# Shaping a minibinder against a thioesterase-like protein

A phenylalanine on a β-strand is the landmark of this site on a thioesterase-like protein from Alphaproteobacteria. Around it lie a hydrophobic patch, a strand edge available for backbone hydrogen bonds, and a helix bearing acidic side chains. An 84-residue minibinder meets this surface with a helix and a sheet.

Target sequence: MTQTSPATLVPPLAPHSETVRPEWVDYNGHMNVASYVLVFDHATDALLDAIGIGEAYRRAGGSFFIVEAHIAYRRELRAGDPVRIETQILGHDDKRLHAYLSMVHGESGELAATYEILGLHVDLKSRRAAPFPAPARERIQALAALHASRPRPADAGRGIGLGSRR

Starting binder sequence: MSKYEKVAEFLRKNAYEIFLKFPKLKLIALVELEIPEGVALVFLFKKGTSKKTVKKAYKYFAKELKKNSGMDASEIDEIEISYD

Computed backbone of the complex, before any changes:
Amino acid sequence: MTQTSPATLVPPLAPHSETVRPEWVDYNGHMNVASYVLVFDHATDALLDAIGIGEAYRRAGGSFFIVEAHIAYRRELRAGDPVRIETQILGHDDKRLHAYLSMVHGESGELAATYEILGLHVDLKSRRAAPFPAPARERIQALAALHASRPRPADAGRGIGLGSRR
Amino acid sequence: MSKYEKVAEFLRKNAYEIFLKFPKLKLIALVELEIPEGVALVFLFKKGTSKKTVKKAYKYFAKELKKNSGMDASEIDEIEISYD
Repeated sequence: MTQTSPATLVPPLAPHSETVRPEWVDYNGHMNVASYVLVFDHATDALLDAIGIGEAYRRAGGSFFIVEAHIAYRRELRAGDPVRIETQILGHDDKRLHAYLSMVHGESGELAATYEILGLHVDLKSRRAAPFPAPARERIQALAALHASRPRPADAGRGIGLGSRR
Repeated sequence: MSKYEKVAEFLRKNAYEIFLKFPKLKLIALVELEIPEGVALVFLFKKGTSKKTVKKAYKYFAKELKKNSGMDASEIDEIEISYD
């Protein structure tokens, strides 16, 4: 019998891994605020690639703006620490994507920081919010369905939500 | 509304127009600091963005924040500039 157990059917969305670089820490040896944001943005770019609105799409005239981003720090990180970012789509509509990213220490598994974003798809030619292209919408729907089996983070939705742009 | 919630609402409603005006600004992240009522913002710019452009973007942000929320940028406890 060749089957995958149910416990292994919920892989993280294109997990993003990095090692904390020496230039990302302050004079106390702790990762600085701006570098957490940078690493989260790298993970966000990986999400955008996975749904088909990465750099090539944006160079062709589409765009996706992170119109709201909230970050919370839980634990310090130091140069040389391995980190892994796990991404969960919490919601979407025809123009928007709501996602929650968790940065965990790659060895201990301890939560180091969280990053909750609301993104808006924009057509740069019209300069207006516009529906995602069909391939991206389909991939978003598929990933969101896979992520729906995960517990919603307890602190998710602090001011961010699909109803906030009416 | 808390200071955090006012800044969050402002970004939700207004940030995309700022990004359209300043294409080298990738995002503005809202940070809750450990101090009571502490709020910080991180502006992430594309690599190579000039200091002049950064200054213009921040001044525009501060003007829009006041206009649309009534909040002065000085009420934000920390402002950090980062490059991709």

Every effect described here comes from comparing predicted interfaces, so structures and outcomes alike are computed, not measured.

## The binder's helix and sheet

The first mutant combines L20D and V31F. The binder's Leu20, in its first helix, rests against target Phe65 and Arg127, while its Val31, in the first strand, lies against target Ile71 and Tyr73. Computed binding falls sharply, and neither replacement is kept. The model finds no reliable placement for this binder. Charge on a hydrophobic patch and a bulky ring in a valine's space could each be harmful, but their effects cannot be separated here.

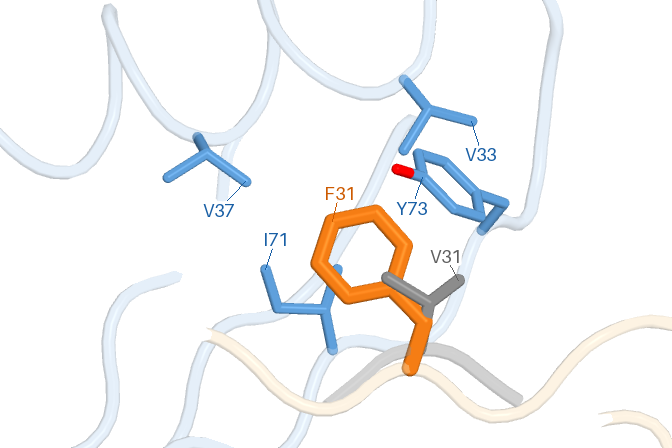
V31F near target Val33, Val37, Ile71 and Tyr73, with the old side chain gray, the new one orange and the target's residues blue. Each close-up shows one of several predicted models, with close polar atoms joined by dashes; the discussion ignores those that don't recur across predictions.

L44Q alters a leucine in the binder's second strand that leans on target Asp41. By the model, this mutant is less likely to bind, so leucine stays. The glutamine only grazes target Val37, Leu38 and Asp41. Elsewhere, binder Lys26 loses its salt bridge to target Asp45, and binder Lys46 comes near the like charge of target Arg58. Leucine's packing probably helps seat the sheet against the target's helix.

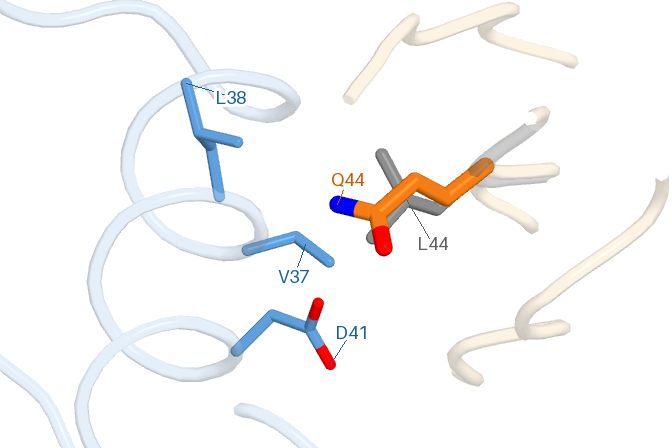
L44Q beside target Val37, Leu38 and Asp41.

A8H enlarges an alanine in the binder's first helix that scarcely reaches target Glu68 and His70. Computed binding is about unchanged, and the replacement is not carried forward. The histidine hydrogen-bonds to Glu68 and touches target Gly159. Such contacts may only repay the cost of taking polar groups out of water.

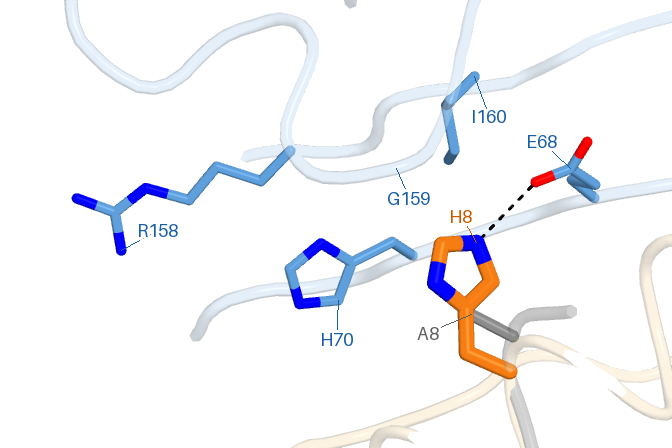
A8H with target Glu68, His70, Arg158, Gly159 and Ile160.

K26N replaces the lysine in the binder's first strand that forms salt bridges with target Asp41 and Asp45. The model rates the mutant far less likely to bind, and Lys26 is retained. No dependable complex emerges. Asparagine is shorter and neutral, which suggests that this acidic patch needs a positive charge with enough reach.

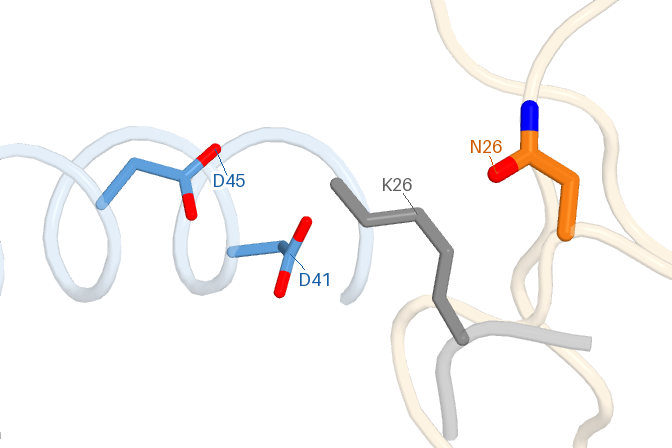
K26N laid onto the earlier design's pose, beside target Asp41 and Asp45.

The next mutant pairs F19Y with L30W. Binder Phe19, in the first helix, contacts target Phe65, and binder Leu30, in the first strand, shares backbone hydrogen bonds with target Ala69 and Ile71. Computed binding drops steeply, and both replacements are set aside. With the binder's position now uncertain, the cause is open: the added hydroxyl might be poorly accommodated, or the large indole might disturb the strand pairing.

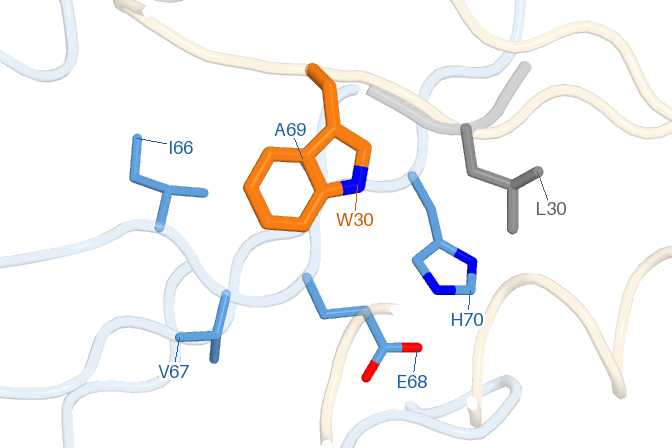
L30W superimposed on the earlier design's pose, along target Ile66 through His70.

I28F changes an isoleucine on the same binder strand that only brushes target Ala69. The mutant is about as likely to bind as before, by the model, and is not adopted. Phenylalanine makes the same marginal contact, although binder Asp84 now touches target Leu38. The side chain at position 28 seems to contribute little to the interface.

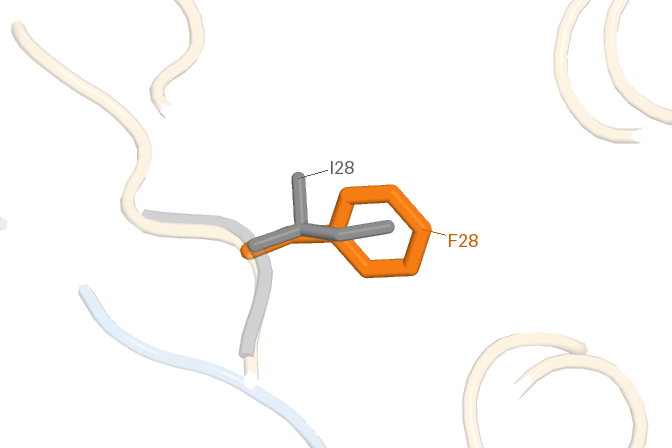
I28F, with no target residue close enough to be drawn.

## Facing the target's helix

D84N changes the binder's last residue, a loop aspartate close to the like charge of target Asp41. Computed binding goes up, and this mutant becomes the best design so far. Asn84 hydrogen-bonds to target Asp41 and His42 and rests on Leu38, while binder Leu27 loses its contact with Asp41. The likely explanation is that an amide of nearly the same size removes a repulsion and can donate a hydrogen bond to the very carboxylate that repelled its predecessor.

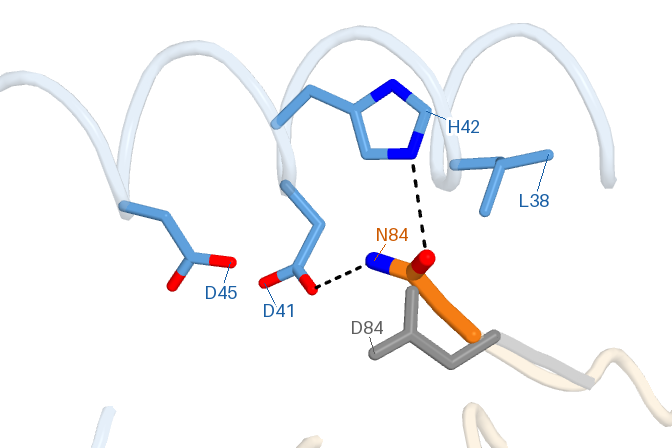
D84N with target Leu38, Asp41, His42 and Asp45.

With Asn84 in place, A29L enlarges an alanine in the binder's first strand that sits against target Val37. By the model, binding becomes much less likely, so alanine stays. The leucine reaches target Ala69, Ile71 and Tyr115 instead. Meanwhile, binder Tyr16 loses its packing against target Phe65 and Val122 and its hydrogen bond to the backbone of Arg127. Extra bulk on the strand appears to shift the binder, spoiling the fit of its helix.

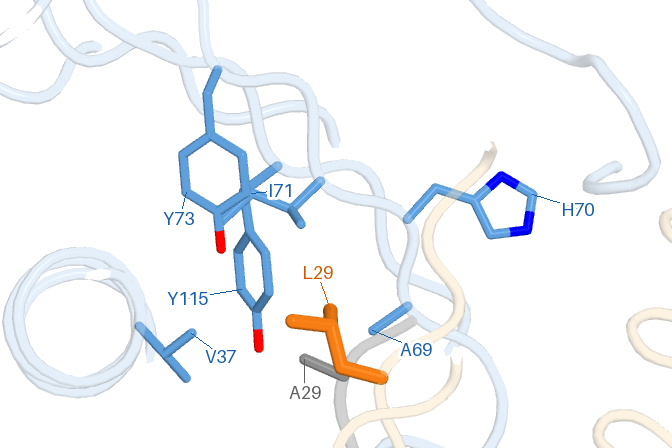
A29L among target Val37, Ala69, His70, Ile71, Tyr73 and Tyr115.

## Glu68 and the Phe65 patch

R12E reverses a charge in the binder's first helix. Arg12 lies against target Glu68, forms a salt bridge with it, and hydrogen-bonds to the backbone of target Gly159. Computed binding goes down, and arginine is kept. The glutamate still touches Glu68, but the salt bridge and hydrogen bond are gone, as is the bond from binder Tyr16 to target Arg127. Turning attraction into repulsion probably accounts for the decline.

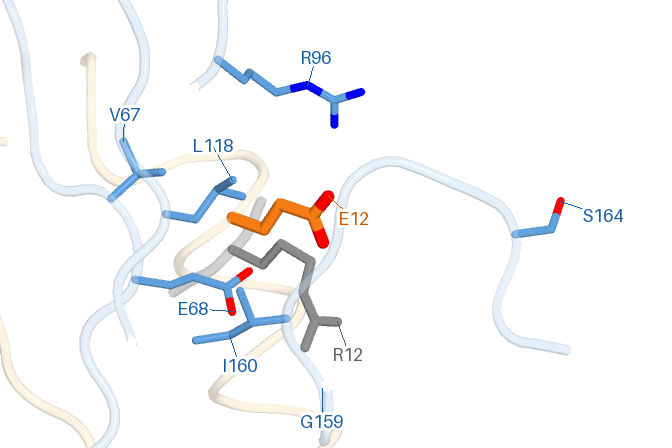
R12E amid target residues including Val67, Glu68, Arg96 and Gly159.

L20E puts an acid in place of the binder leucine that contacts target Phe65 and Arg127. The model finds this mutant less likely to bind than the best design so far, and it is dropped. Glutamate leaves Phe65 and hardly reaches Arg127. A nearby positive charge apparently cannot make up for lost hydrophobic packing. This suggests that L20D may have contributed to the earlier loss, without clearing V31F.

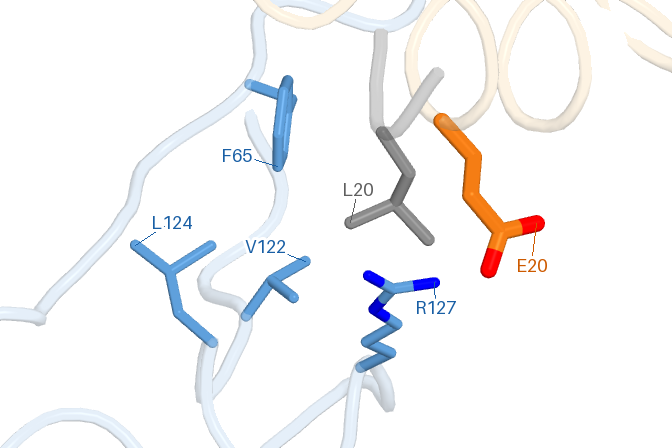
L20E near target Phe65, Val122, Leu124 and Arg127.

R12D returns to the binder arginine that engages target Glu68 and Gly159. Computed binding goes down a long way, and Arg12 again remains. Like glutamate, aspartate sets a negative charge against Glu68 and gives up the bond to Gly159. Both results point to a need for complementary charge, though the contacts do not explain why the shorter acid fares worse.

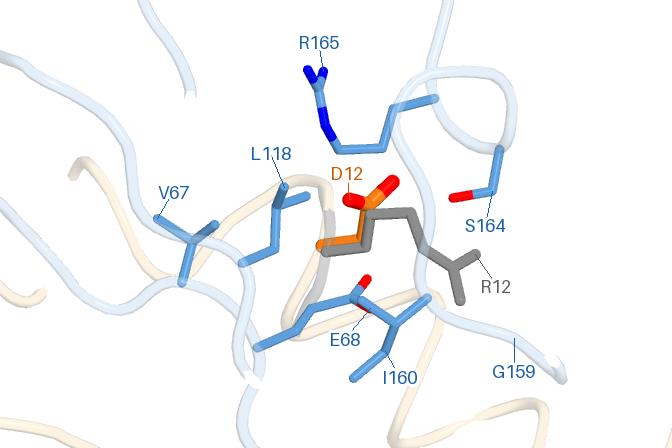
R12D amid target residues including Val67, Glu68, Gly159 and Arg165.

Y16M replaces a tyrosine in the binder's first helix that lies against target Phe65, Leu120 and Val122 and hydrogen-bonds to the backbone of Arg127. By the model, the mutant is more likely to bind, and Met16 joins Asn84 in the best design so far. Methionine gives up the hydrogen bond but keeps the hydrophobic contacts and adds one with target Arg128. Its flexible chain may follow this surface better than a rigid ring does.

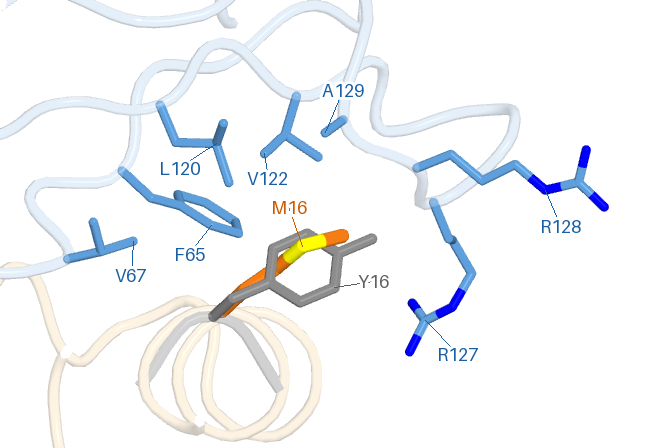
Y16M with target residues including Phe65, Leu120, Val122, Arg127 and Arg128.

## Along the paired strands

L30V shortens the side chain of the binder residue whose backbone pairs with target Ala69 and Ile71. Computed binding plunges, so leucine is retained. The model cannot place the mutant with any certainty. Backbone contacts alone do not explain this, since valine can make the same bonds and generally suits strands. Leucine's particular shape may support the binder's fold here, an inference that also fits the mutant containing L30W.

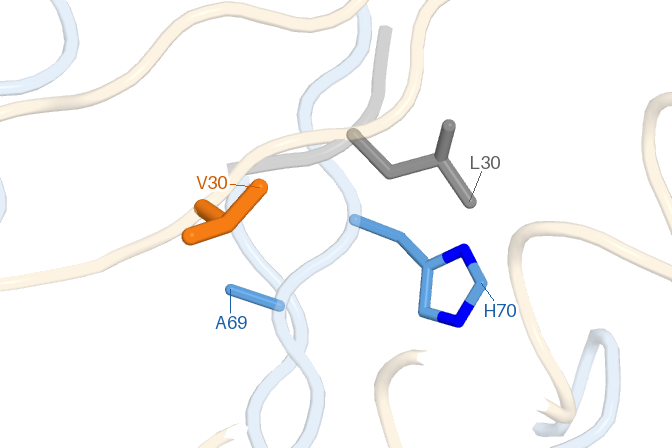
L30V laid onto the earlier design's pose, beside target Ala69 and His70.

A29L now appears in the design carrying Met16, again replacing the binder alanine that touches target Val37. The mutant is far less likely to bind, by the model, and is discarded. Leucine contacts target Ala69, His70, Ile71 and Tyr115, and binder Leu30 picks up His70. However, binder Met16 loses target Arg128, and binder Val42 loses target Ala34 and Val37. In both backgrounds, local gains come with losses elsewhere, suggesting that there is too little room for leucine.

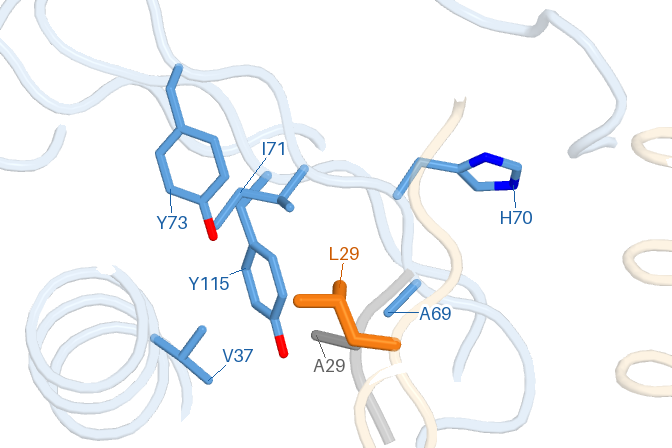
A29L in the Met16 design, with target Val37, Ala69, His70, Ile71, Tyr73 and Tyr115.

V31T and S82A arrive together. Binder Val31 rests against target Ile71 and Tyr73, while binder Ser82, in the third strand, skims target Ala34 and Leu38. Computed binding rises, and both replacements are kept. Thr31 preserves valine's packing and adds a hydrogen bond to the backbone of Ile71, while Ala82 only grazes Ala34. Threonine offers a hydroxyl on a valine-like frame, a plausible source of the gain, but neither replacement is tested alone, so the credit belongs to the pair.

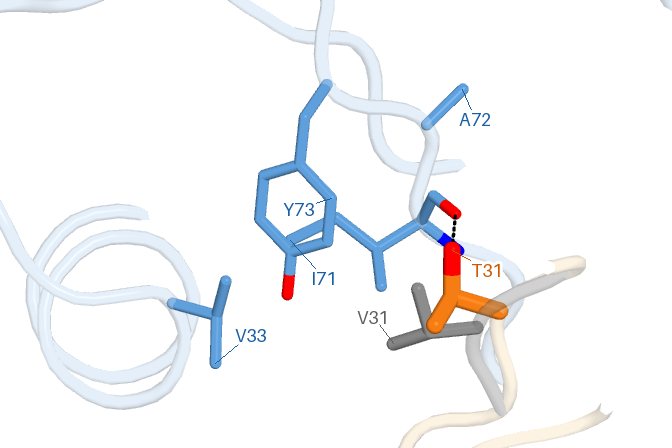
V31T beside target Val33, Ile71, Ala72 and Tyr73.

## The whole interface

The best design overall carries Y16M, V31T, S82A and D84N. By the model, it is far more likely to bind than the starting design, and its interface is predicted with confidence.

Final binder sequence: MSKYEKVAEFLRKNAMEIFLKFPKLKLIALTELEIPEGVALVFLFKKGTSKKTVKKAYKYFAKELKKNSGMDASEIDEIEIAYN

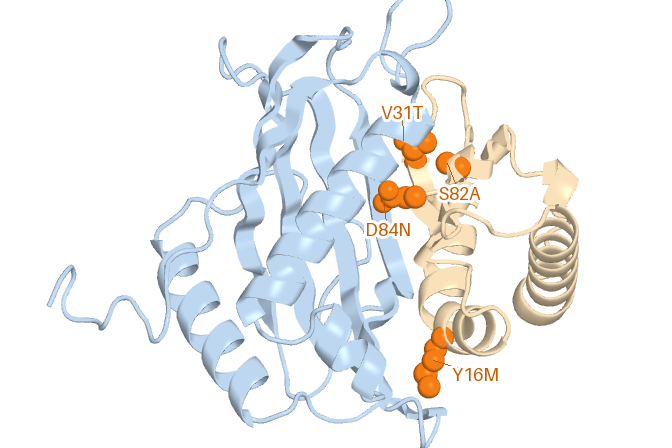
The final complex, with the target pale blue, the binder pale orange and the side chains that differ from the start shown as orange spheres.

The predictions favor a binder whose first strand pairs with target Ala69 and Ile71, with leucine at position 30 and a small alanine at 29. They also favor threonine at 31, at least alongside alanine at 82. The target's Phe65 patch suits nonpolar side chains, here binder Met16, Phe19 and Leu20, while binder Val42 and Leu44 pack against the target's helix.

Around the target's acids, the predictions favor positive charges or neutral hydrogen-bond donors: binder Arg12 opposite Glu68, and binder Lys26 and Asn84 opposite Asp41. The larger residues tried at binder positions 8 and 28 bring no computed benefit. The things to avoid in the binder are acids at 12, 20 and 84, loss of the lysine at 26, glutamine at 44, extra bulk at 29, and trading leucine for valine at 30.